# Designing a minibinder against a Legionella ankyrin repeat protein

The target was an ankyrin repeat protein from Legionella oakridgensis, possibly a single domain of it. Its site combined a helical surface, bearing aromatic, aliphatic and basic side chains, with neighbouring loops.

Target sequence: MRLVEAASKNDWPAVDGILSLSQVIPQRELDEALQKASEEGFSDIVKRMLADKRANPAACSFQAREFAISPAVTDSYALQMACYKGHDKVVALLLDDGRSDASVDNFRCIRLAAQMNHAAVVRILDAYLSARQIPYKPKIGTALTEKIEGVIDHSVEVMPRYETTFAVC

The starting binder had 67 residues: SRLAERQRELARLEGAMRRLKRRERQVAASGGLTRKAAAEFLKKKVFLQMSIDDTRQEVADLEAALQ

The two are predicted to dock like this:
Amino acid sequence: MRLVEAASKNDWPAVDGILSLSQVIPQRELDEALQKASEEGFSDIVKRMLADKRANPAACSFQAREFAISPAVTDSYALQMACYKGHDKVVALLLDDGRSDASVDNFRCIRLAAQMNHAAVVRILDAYLSARQIPYKPKIGTALTEKIEGVIDHSVEVMPRYETTFAVC
Amino acid sequence: SRLAERQRELARLEGAMRRLKRRERQVAASGGLTRKAAAEFLKKKVFLQMSIDDTRQEVADLEAALQ
Repeated sequence: MRLVEAASKNDWPAVDGILSLSQVIPQRELDEALQKASEEGFSDIVKRMLADKRANPAACSFQAREFAISPAVTDSYALQMACYKGHDKVVALLLDDGRSDASVDNFRCIRLAAQMNHAAVVRILDAYLSARQIPYKPKIGTALTEKIEGVIDHSVEVMPRYETTFAVC
Repeated sequence: SRLAERQRELARLEGAMRRLKRRERQVAASGGLTRKAAAEFLKKKVFLQMSIDDTRQEVADLEAALQ
């Protein structure tokens, strides 16, 4: 798992070298490396891997099977982990890429971000879903909607600059 | 049936939560519950609990539809 190890260490030159020189990389290794880099918040690694296109950011978690808490398959696991960990730059990269599903598992991405009080991620996800006219709030209920609105209202906002195809409020 | 499938999934998820909590207690009892290990257990419990809650709601909705 040379690519996963390099990505886990935030070793951009090694990741770039492996992606540039290796013609056949197992799909699981590609997907796990992207998932690990996303969970750790290594945004330069994530950006490089998304540009390569071979990794599937919508892939499920492979580790969940090992703990027998699968098959609650967690589609778009990279995005869900970035939201859980509060890595707003990674979230923006994954959403702009377009292959991750922010609506998966009853909008778990924004629910995770809100539960963990990651205001920047909540704002990015709320802006993304609003721009696409996806009415997520009726689906997640009043209590969690109030939590999301409270997280947004209590945050000290820094206007982040993201290269995205959607407006961030 | 879809209801029976969802009920089996719920039972499996609830069992997985019990096993996860037991493992956490065992690690804590052995003195191995480092900050990193505790963070990993918390992550797994949060994700699993959300799956349980969603599946419970789905079962409840399916049961209501049969009345």

All structures and changes in binding came from computation, not experiment. Each variant was built from the best design so far, the incumbent, and compared with it.

## The helical face and its margins

The combination of L42Q, M50V and Q57E appeared detrimental to predicted binding. The binder's Met50 had lain against the target's Arg108, Arg111, Leu112 and Gln115, whereas valine kept only Arg111, adding a backbone hydrogen bond. Binder Gln42 still grazed target Tyr84 and Glu57 reached target Gly141, but binder Asp54 lost its salt bridge to Arg111. No single edit could be blamed.

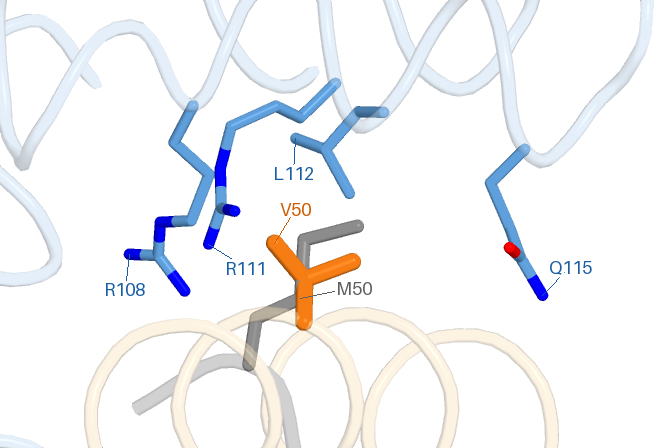
M50V beside target Arg108, Arg111, Leu112 and Gln115, with the old side chain gray, the new one orange and target residues blue. Dashes in these pictures mark polar contacts in a single prediction; the text counts only contacts that most of the models share.

R12I, A16I and F47V modified the binder next, and its predicted affinity fell sharply. The variant could not be placed reliably. Binder Arg12 and Ala16 had contacted the target's Ser70 backbone and Ile69, while Phe47 had nestled among target Thr74, Gln80, Met81, Tyr84 and Leu112. Valine was plausibly too small for that space, though it was not tested alone.

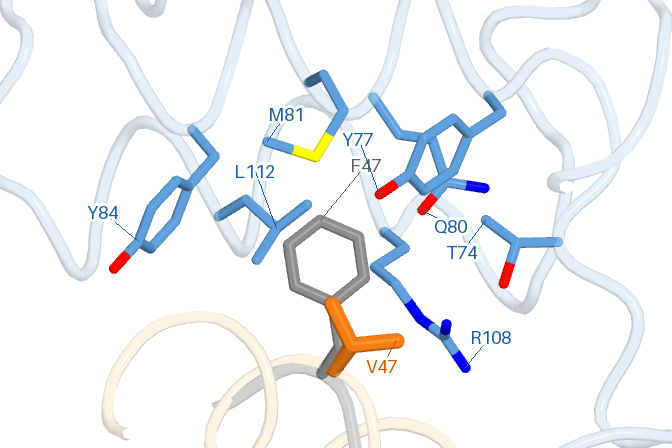
F47V laid onto the earlier pose, near target Met81, Tyr84 and Leu112.

Together, K44R, F47M and L48R left the modelled interaction about as strong as before. In a shifted pose, binder Met47 contacted target Met81, Arg108 and Leu112, suggesting that a long hydrophobic chain could partly replace the ring. Binder position 44 traded target Phe67 for a glancing touch on Gln63, and position 48 stayed unengaged.

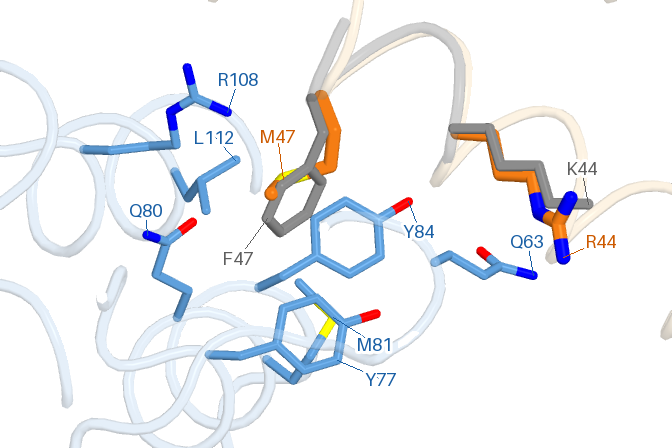
F47M and K44R with target Gln63, Met81, Arg108 and Leu112.

Given E40Q, the variant was expected to roughly equal the incumbent. Binder Glu40 had sat near the like charge of target Glu39, and glutamine made no lasting contact. Any repulsion relieved was apparently minor.

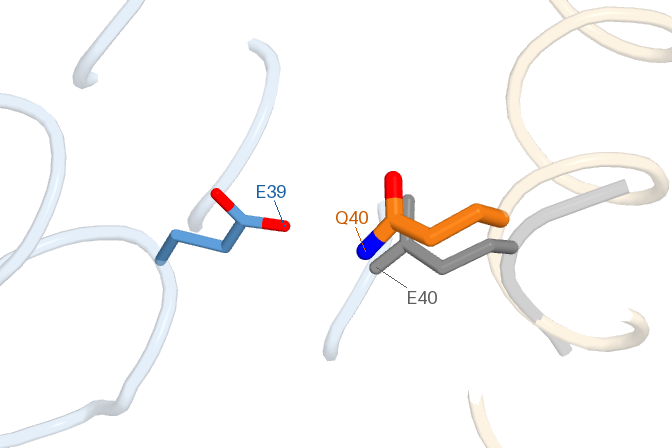
E40Q near target Glu39.

For L13Q, E40K and S51D, the prediction was improved binding. Binder Ser51 had hydrogen-bonded to target Arg108, and aspartate made this a salt bridge, a plausible but unisolated source of the gain. Gln13 gave up faint contacts with target Ile69 and Ala72, and Lys40 found no steady partner. The pose shifted, and all three edits were carried forward.

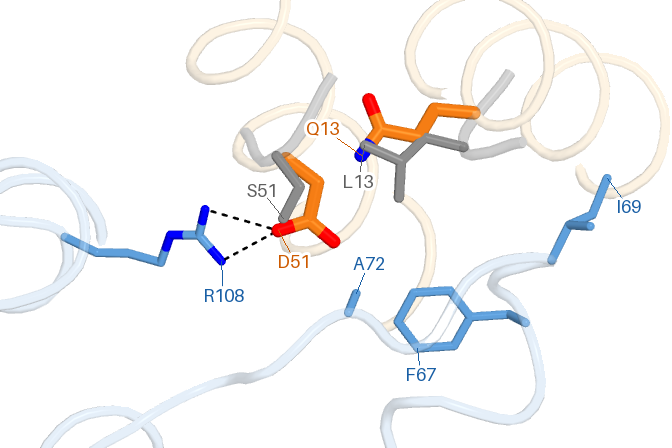
S51D and L13Q with target Arg108, Ile69 and Ala72.

L66A appeared inconsequential for predicted binding. Neither leucine nor alanine at this position, near the binder's C terminus, engaged the target.

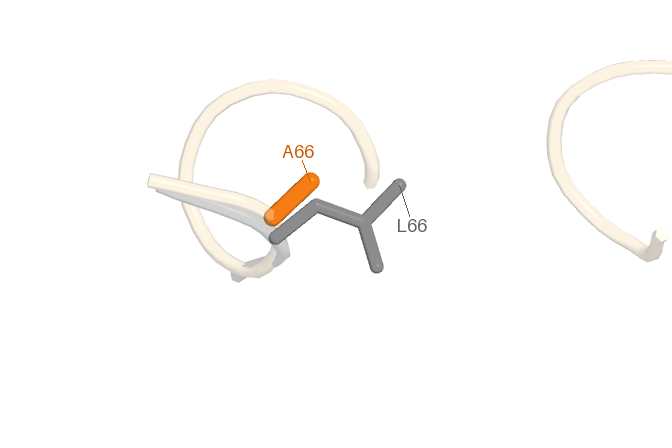
L66A, with the old binder laid onto the new pose and no target residue close enough to draw.

With A39V, L48M and D54R, predicted affinity dropped steeply, and no dependable pose emerged. Binder Ala39 and Leu48 had only brushed target Tyr84 and Phe67, but Asp54 had formed salt bridges with target Arg108 and Arg111. Placing another positive charge there seemed the likeliest cause.

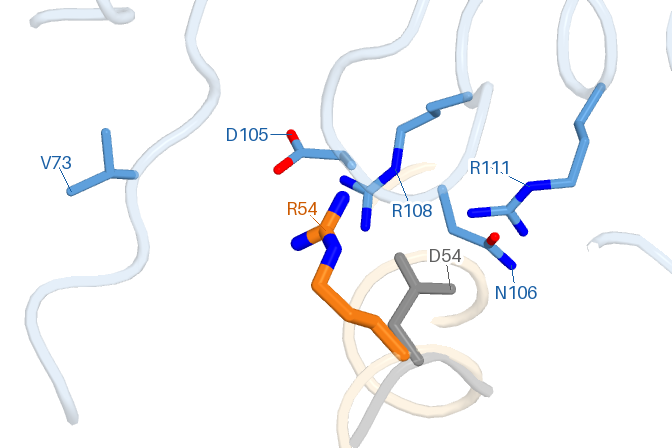
D54R laid onto the earlier pose, near target Asn106, Arg108 and Arg111.

The set R12L, K43F and F47I greatly weakened the modelled interaction. Binder Phe43 kept the lysine's contacts with target Met81 and Tyr84 but could not form its salt bridge to Glu39. Ile47 met only target Arg108, abandoning Met81, Tyr84 and Leu112, and Leu12 lost target Ile69. The pose moved, perhaps partly because a short, branched side chain filled the phenylalanine's place poorly.

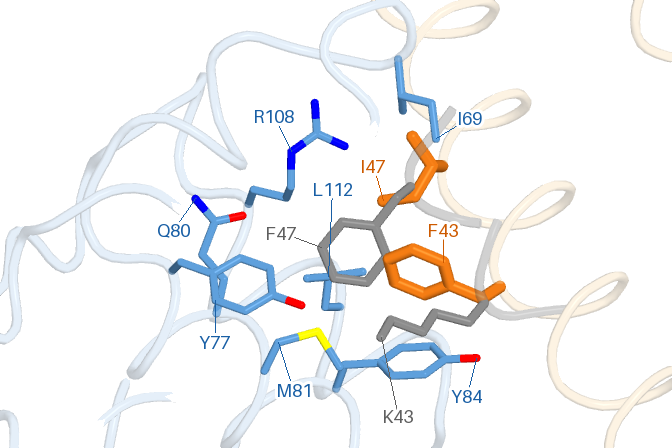
F47I and K43F with target Met81, Tyr84, Arg108 and Leu112.

Given F47E alone, the variant was expected to fall far short of the incumbent. No credible pose replaced the one in which binder Phe47 rested on target Met81, Tyr84 and Leu112. This patch probably could not compensate a carboxylate for leaving water.

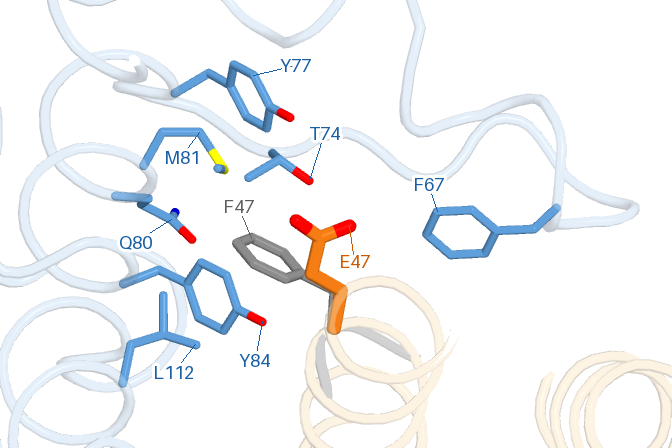
F47E laid onto the earlier pose, among target Met81, Tyr84 and Leu112.

For L42W, the prediction was weaker binding. Like leucine, the binder's tryptophan only skimmed target Tyr84 and Met116, and neighbouring Lys43 lost its backbone hydrogen bond with Tyr84. The added bulk seemed to buy no packing.

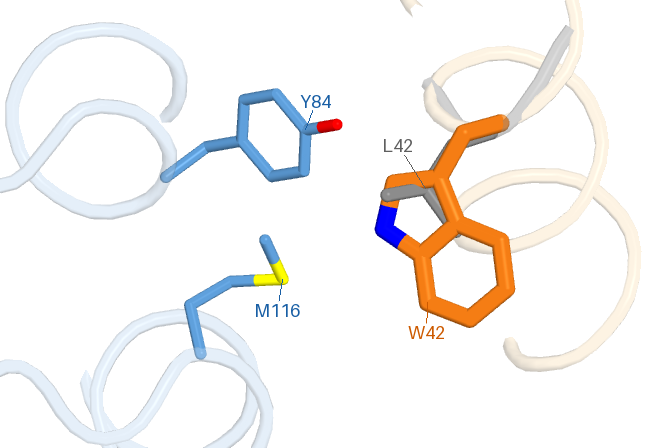
L42W beside target Tyr84 and Met116.

D54Q appeared severely detrimental to predicted binding, leaving the pose uncertain. Neutral glutamine could not reproduce the salt bridges from binder Asp54 to target Arg108 and Arg111, on which this incumbent may have depended.

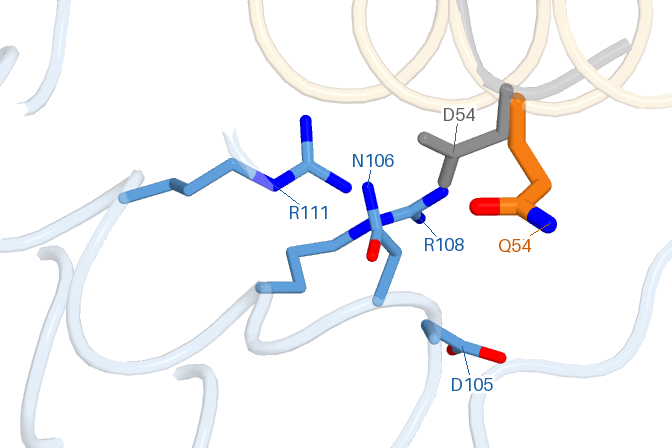
D54Q laid onto the earlier pose, near target Arg108 and Arg111.

E9M altered the binder's first helix, and predicted affinity held steady. A hydrogen bond to target Ser70 gave way to a light touch on Ile69, suggesting that neither contact mattered much.

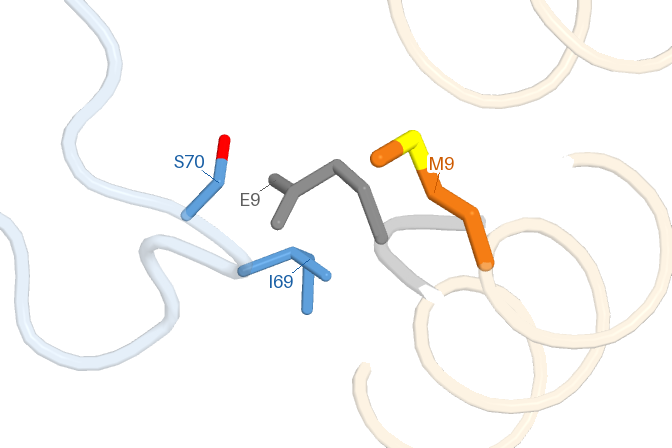
E9M near target Ile69 and Ser70.

## Around the target's Arg108 and Arg111

On its own, M50V strengthened the modelled interaction and was carried forward. Binder Val50 retained target Arg108, Leu112 and Gln115 and made a backbone hydrogen bond with Arg111. As the pose shifted, binder Val46 reached target Met116, and Lys43 exchanged target Glu39 for a hydrogen bond to Tyr77. Binder Asp54 lost both salt bridges, while Asp51 gained one with Arg111.

The compact valine may have let the helix settle more favorably. The earlier loss with M50V therefore probably reflected its companion edits or the different background, which lacked Asp51.

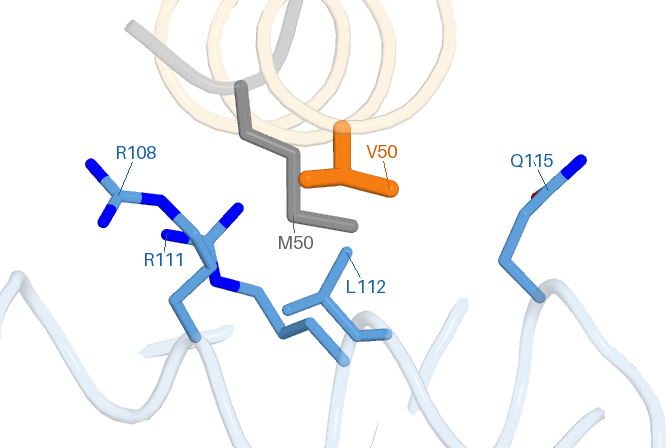
M50V with target Arg108, Arg111, Leu112 and Gln115.

Given F47M, V50N and D51S, the variant was expected to bind far less well than the incumbent, and it had no trustworthy pose. The edits removed the binder's central ring, made position 50 polar beside target Leu112, and took away the charge that paired with target Arg108 and Arg111. Since Met47 had been tolerated in another combination, the other two edits were reasonable suspects.

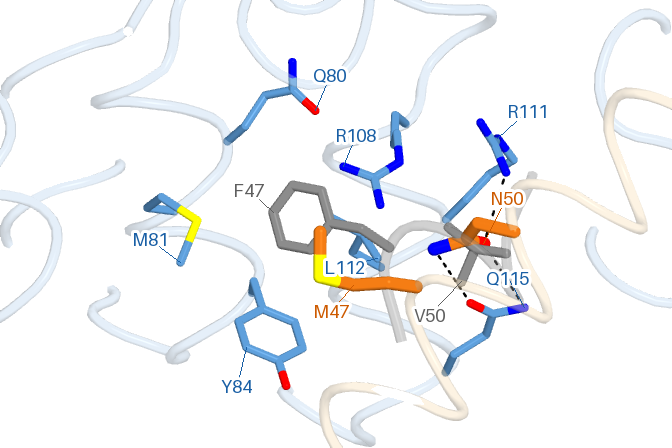
V50N and F47M with target Met81, Tyr84, Arg108, Arg111 and Leu112.

For L42H, V50M and A60R, the predicted result was weaker binding. Binder His42 hydrogen-bonded to target Tyr84 and met Met116, while Arg60 stayed unengaged. With methionine back at binder position 50, the contacts gained to target Tyr77, Met116 and Arg111 by Lys43, Val46 and Asp51 disappeared. That reversal pointed to V50M as the likely cost.

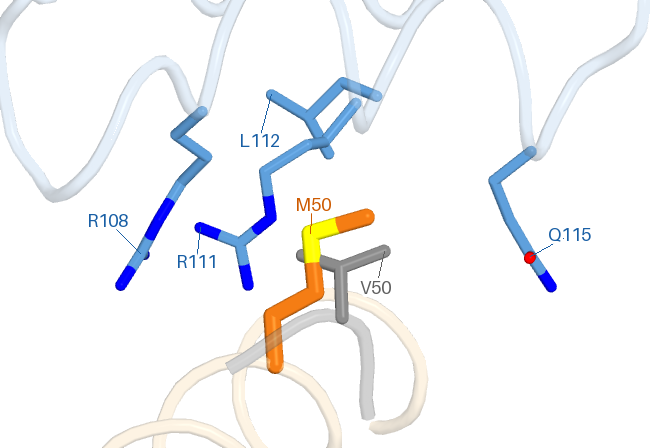
V50M among target Arg108, Arg111, Leu112 and Gln115.

D54A appeared detrimental to predicted binding. In this incumbent, binder Asp54 hydrogen-bonded to target Asn106 and leaned on Arg111, and alanine kept only the latter contact. Binder Leu20 and Lys44 also lost target Phe67. The penalty was milder than for D54Q, perhaps because Asp51 now supplied the salt bridges.

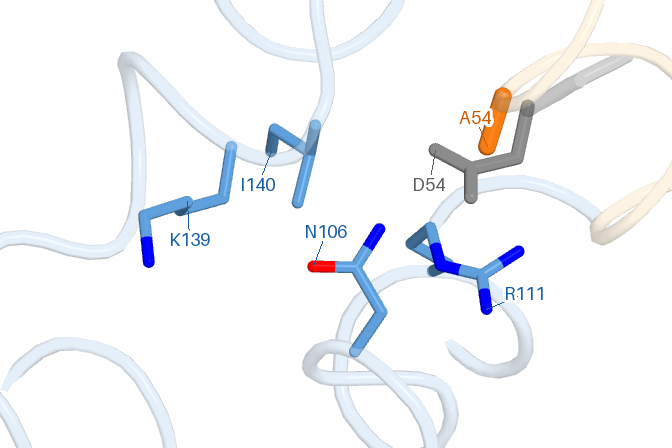
D54A near target Asn106, Arg111 and Ile140.

## The flanks of the site

The binder was then modified by K44H, and its predicted affinity rose, so the edit was kept. Lysine had rested on target Phe67, whereas histidine lay against Ile69 and Pro71. Phe67 parted from binder Leu20 but met Val27 and Ala37, and its backbone hydrogen-bonded to binder Arg23. The shorter ring may have let this target loop nestle against both binder helices.

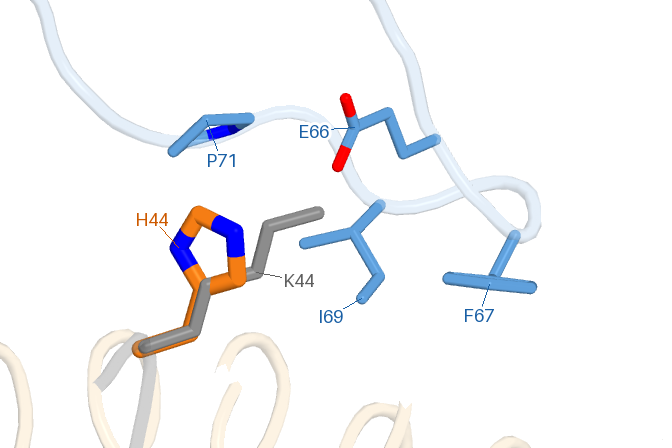
K44H with target Phe67, Ile69 and Pro71.

Together, L42H, D54M and Q57V strengthened the modelled interaction, and all were carried forward. Binder His42 turned a faint contact with target Tyr84 into a hydrogen bond and packing, and also reached Met116. Met54 lost the hydrogen bond to target Asn106 but stretched along Asn106, Arg111, Ile140 and Leu144. Val57 moved from target Gly141 to Leu144, while binder His44 lost target Pro71.

With Asp51 serving the arginines, position 54 was apparently free to cover hydrophobic surface that alanine had not reached. Credit nevertheless belonged to the three edits jointly.

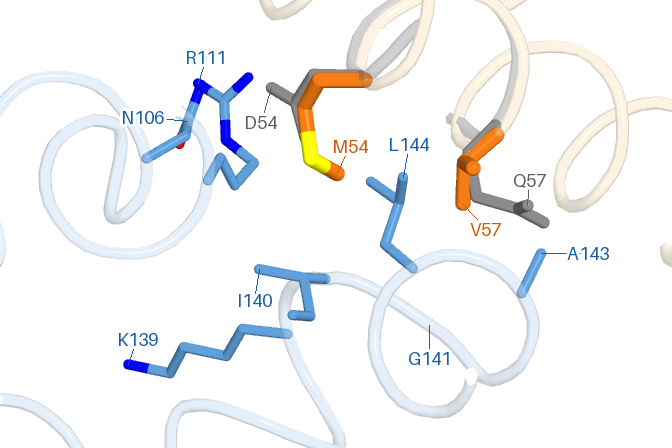
D54M and Q57V with target Asn106, Arg111, Ile140, Gly141 and Leu144.

Given F41E, the variant was expected to fall short of the incumbent. Binder Phe41 had pressed against target Phe67 and Ile69, but glutamate held neither, and binder Arg23 and Val27 also lost Phe67. The ring probably helped hold this hydrophobic loop in place.

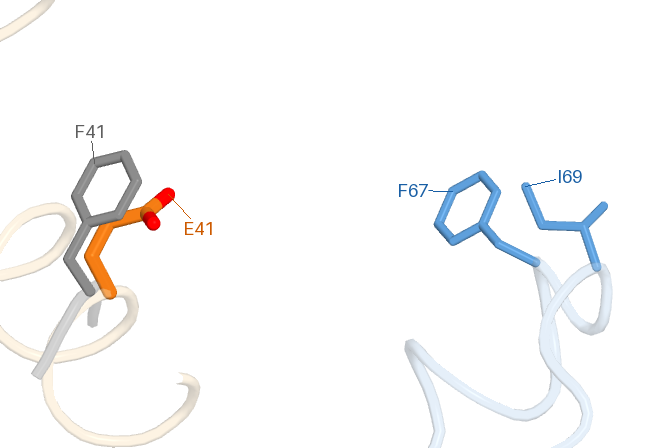
F41E beside target Phe67 and Ile69.

## The whole interface

The best design carried L13Q, E40K, L42H, K44H, M50V, S51D, D54M and Q57V. It was predicted to bind far better than the start, in a confidently modelled complex where binder Lys40 also formed a salt bridge with target Glu66.

Final sequence: SRLAERQRELARQEGAMRRLKRRERQVAASGGLTRKAAAKFHKHKVFLQVDIDMTRVEVADLEAALQ

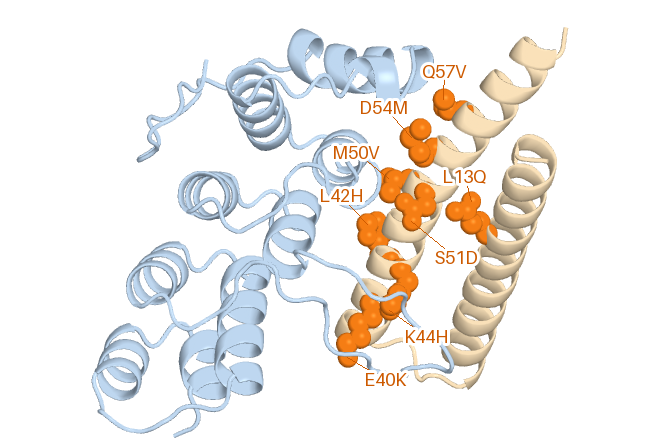
The final complex, with the target pale blue, the binder pale orange and side chains that differ from the start as orange spheres.

At the centre, the predictions favored a large hydrophobe at binder position 47, with phenylalanine covering target Met81, Tyr84 and Leu112. They favored compact Val50 beside Leu112, paired with an acidic Asp51 facing the target's Arg108 and Arg111. Around target Tyr84, the best model used binder His42 and Lys43, which combined packing with hydrogen bonds, and hydrophobic Val46.

On one flank, the target's Phe67 and Ile69 were best served by rings at binder positions 41 and 44, supported by the first helix. On the other, target Ile140 and Leu144 suited hydrophobic Met54 and Val57, although these were tested only jointly with His42.

The predictions argued against glutamate at binder positions 41 and 47, tryptophan at 42 and alanine at 54. Less directly, they disfavored short, branched side chains at 47 and added positive charge near the target's arginines. They also cautioned against removing an acid from beside those arginines while it still supplied their salt bridges.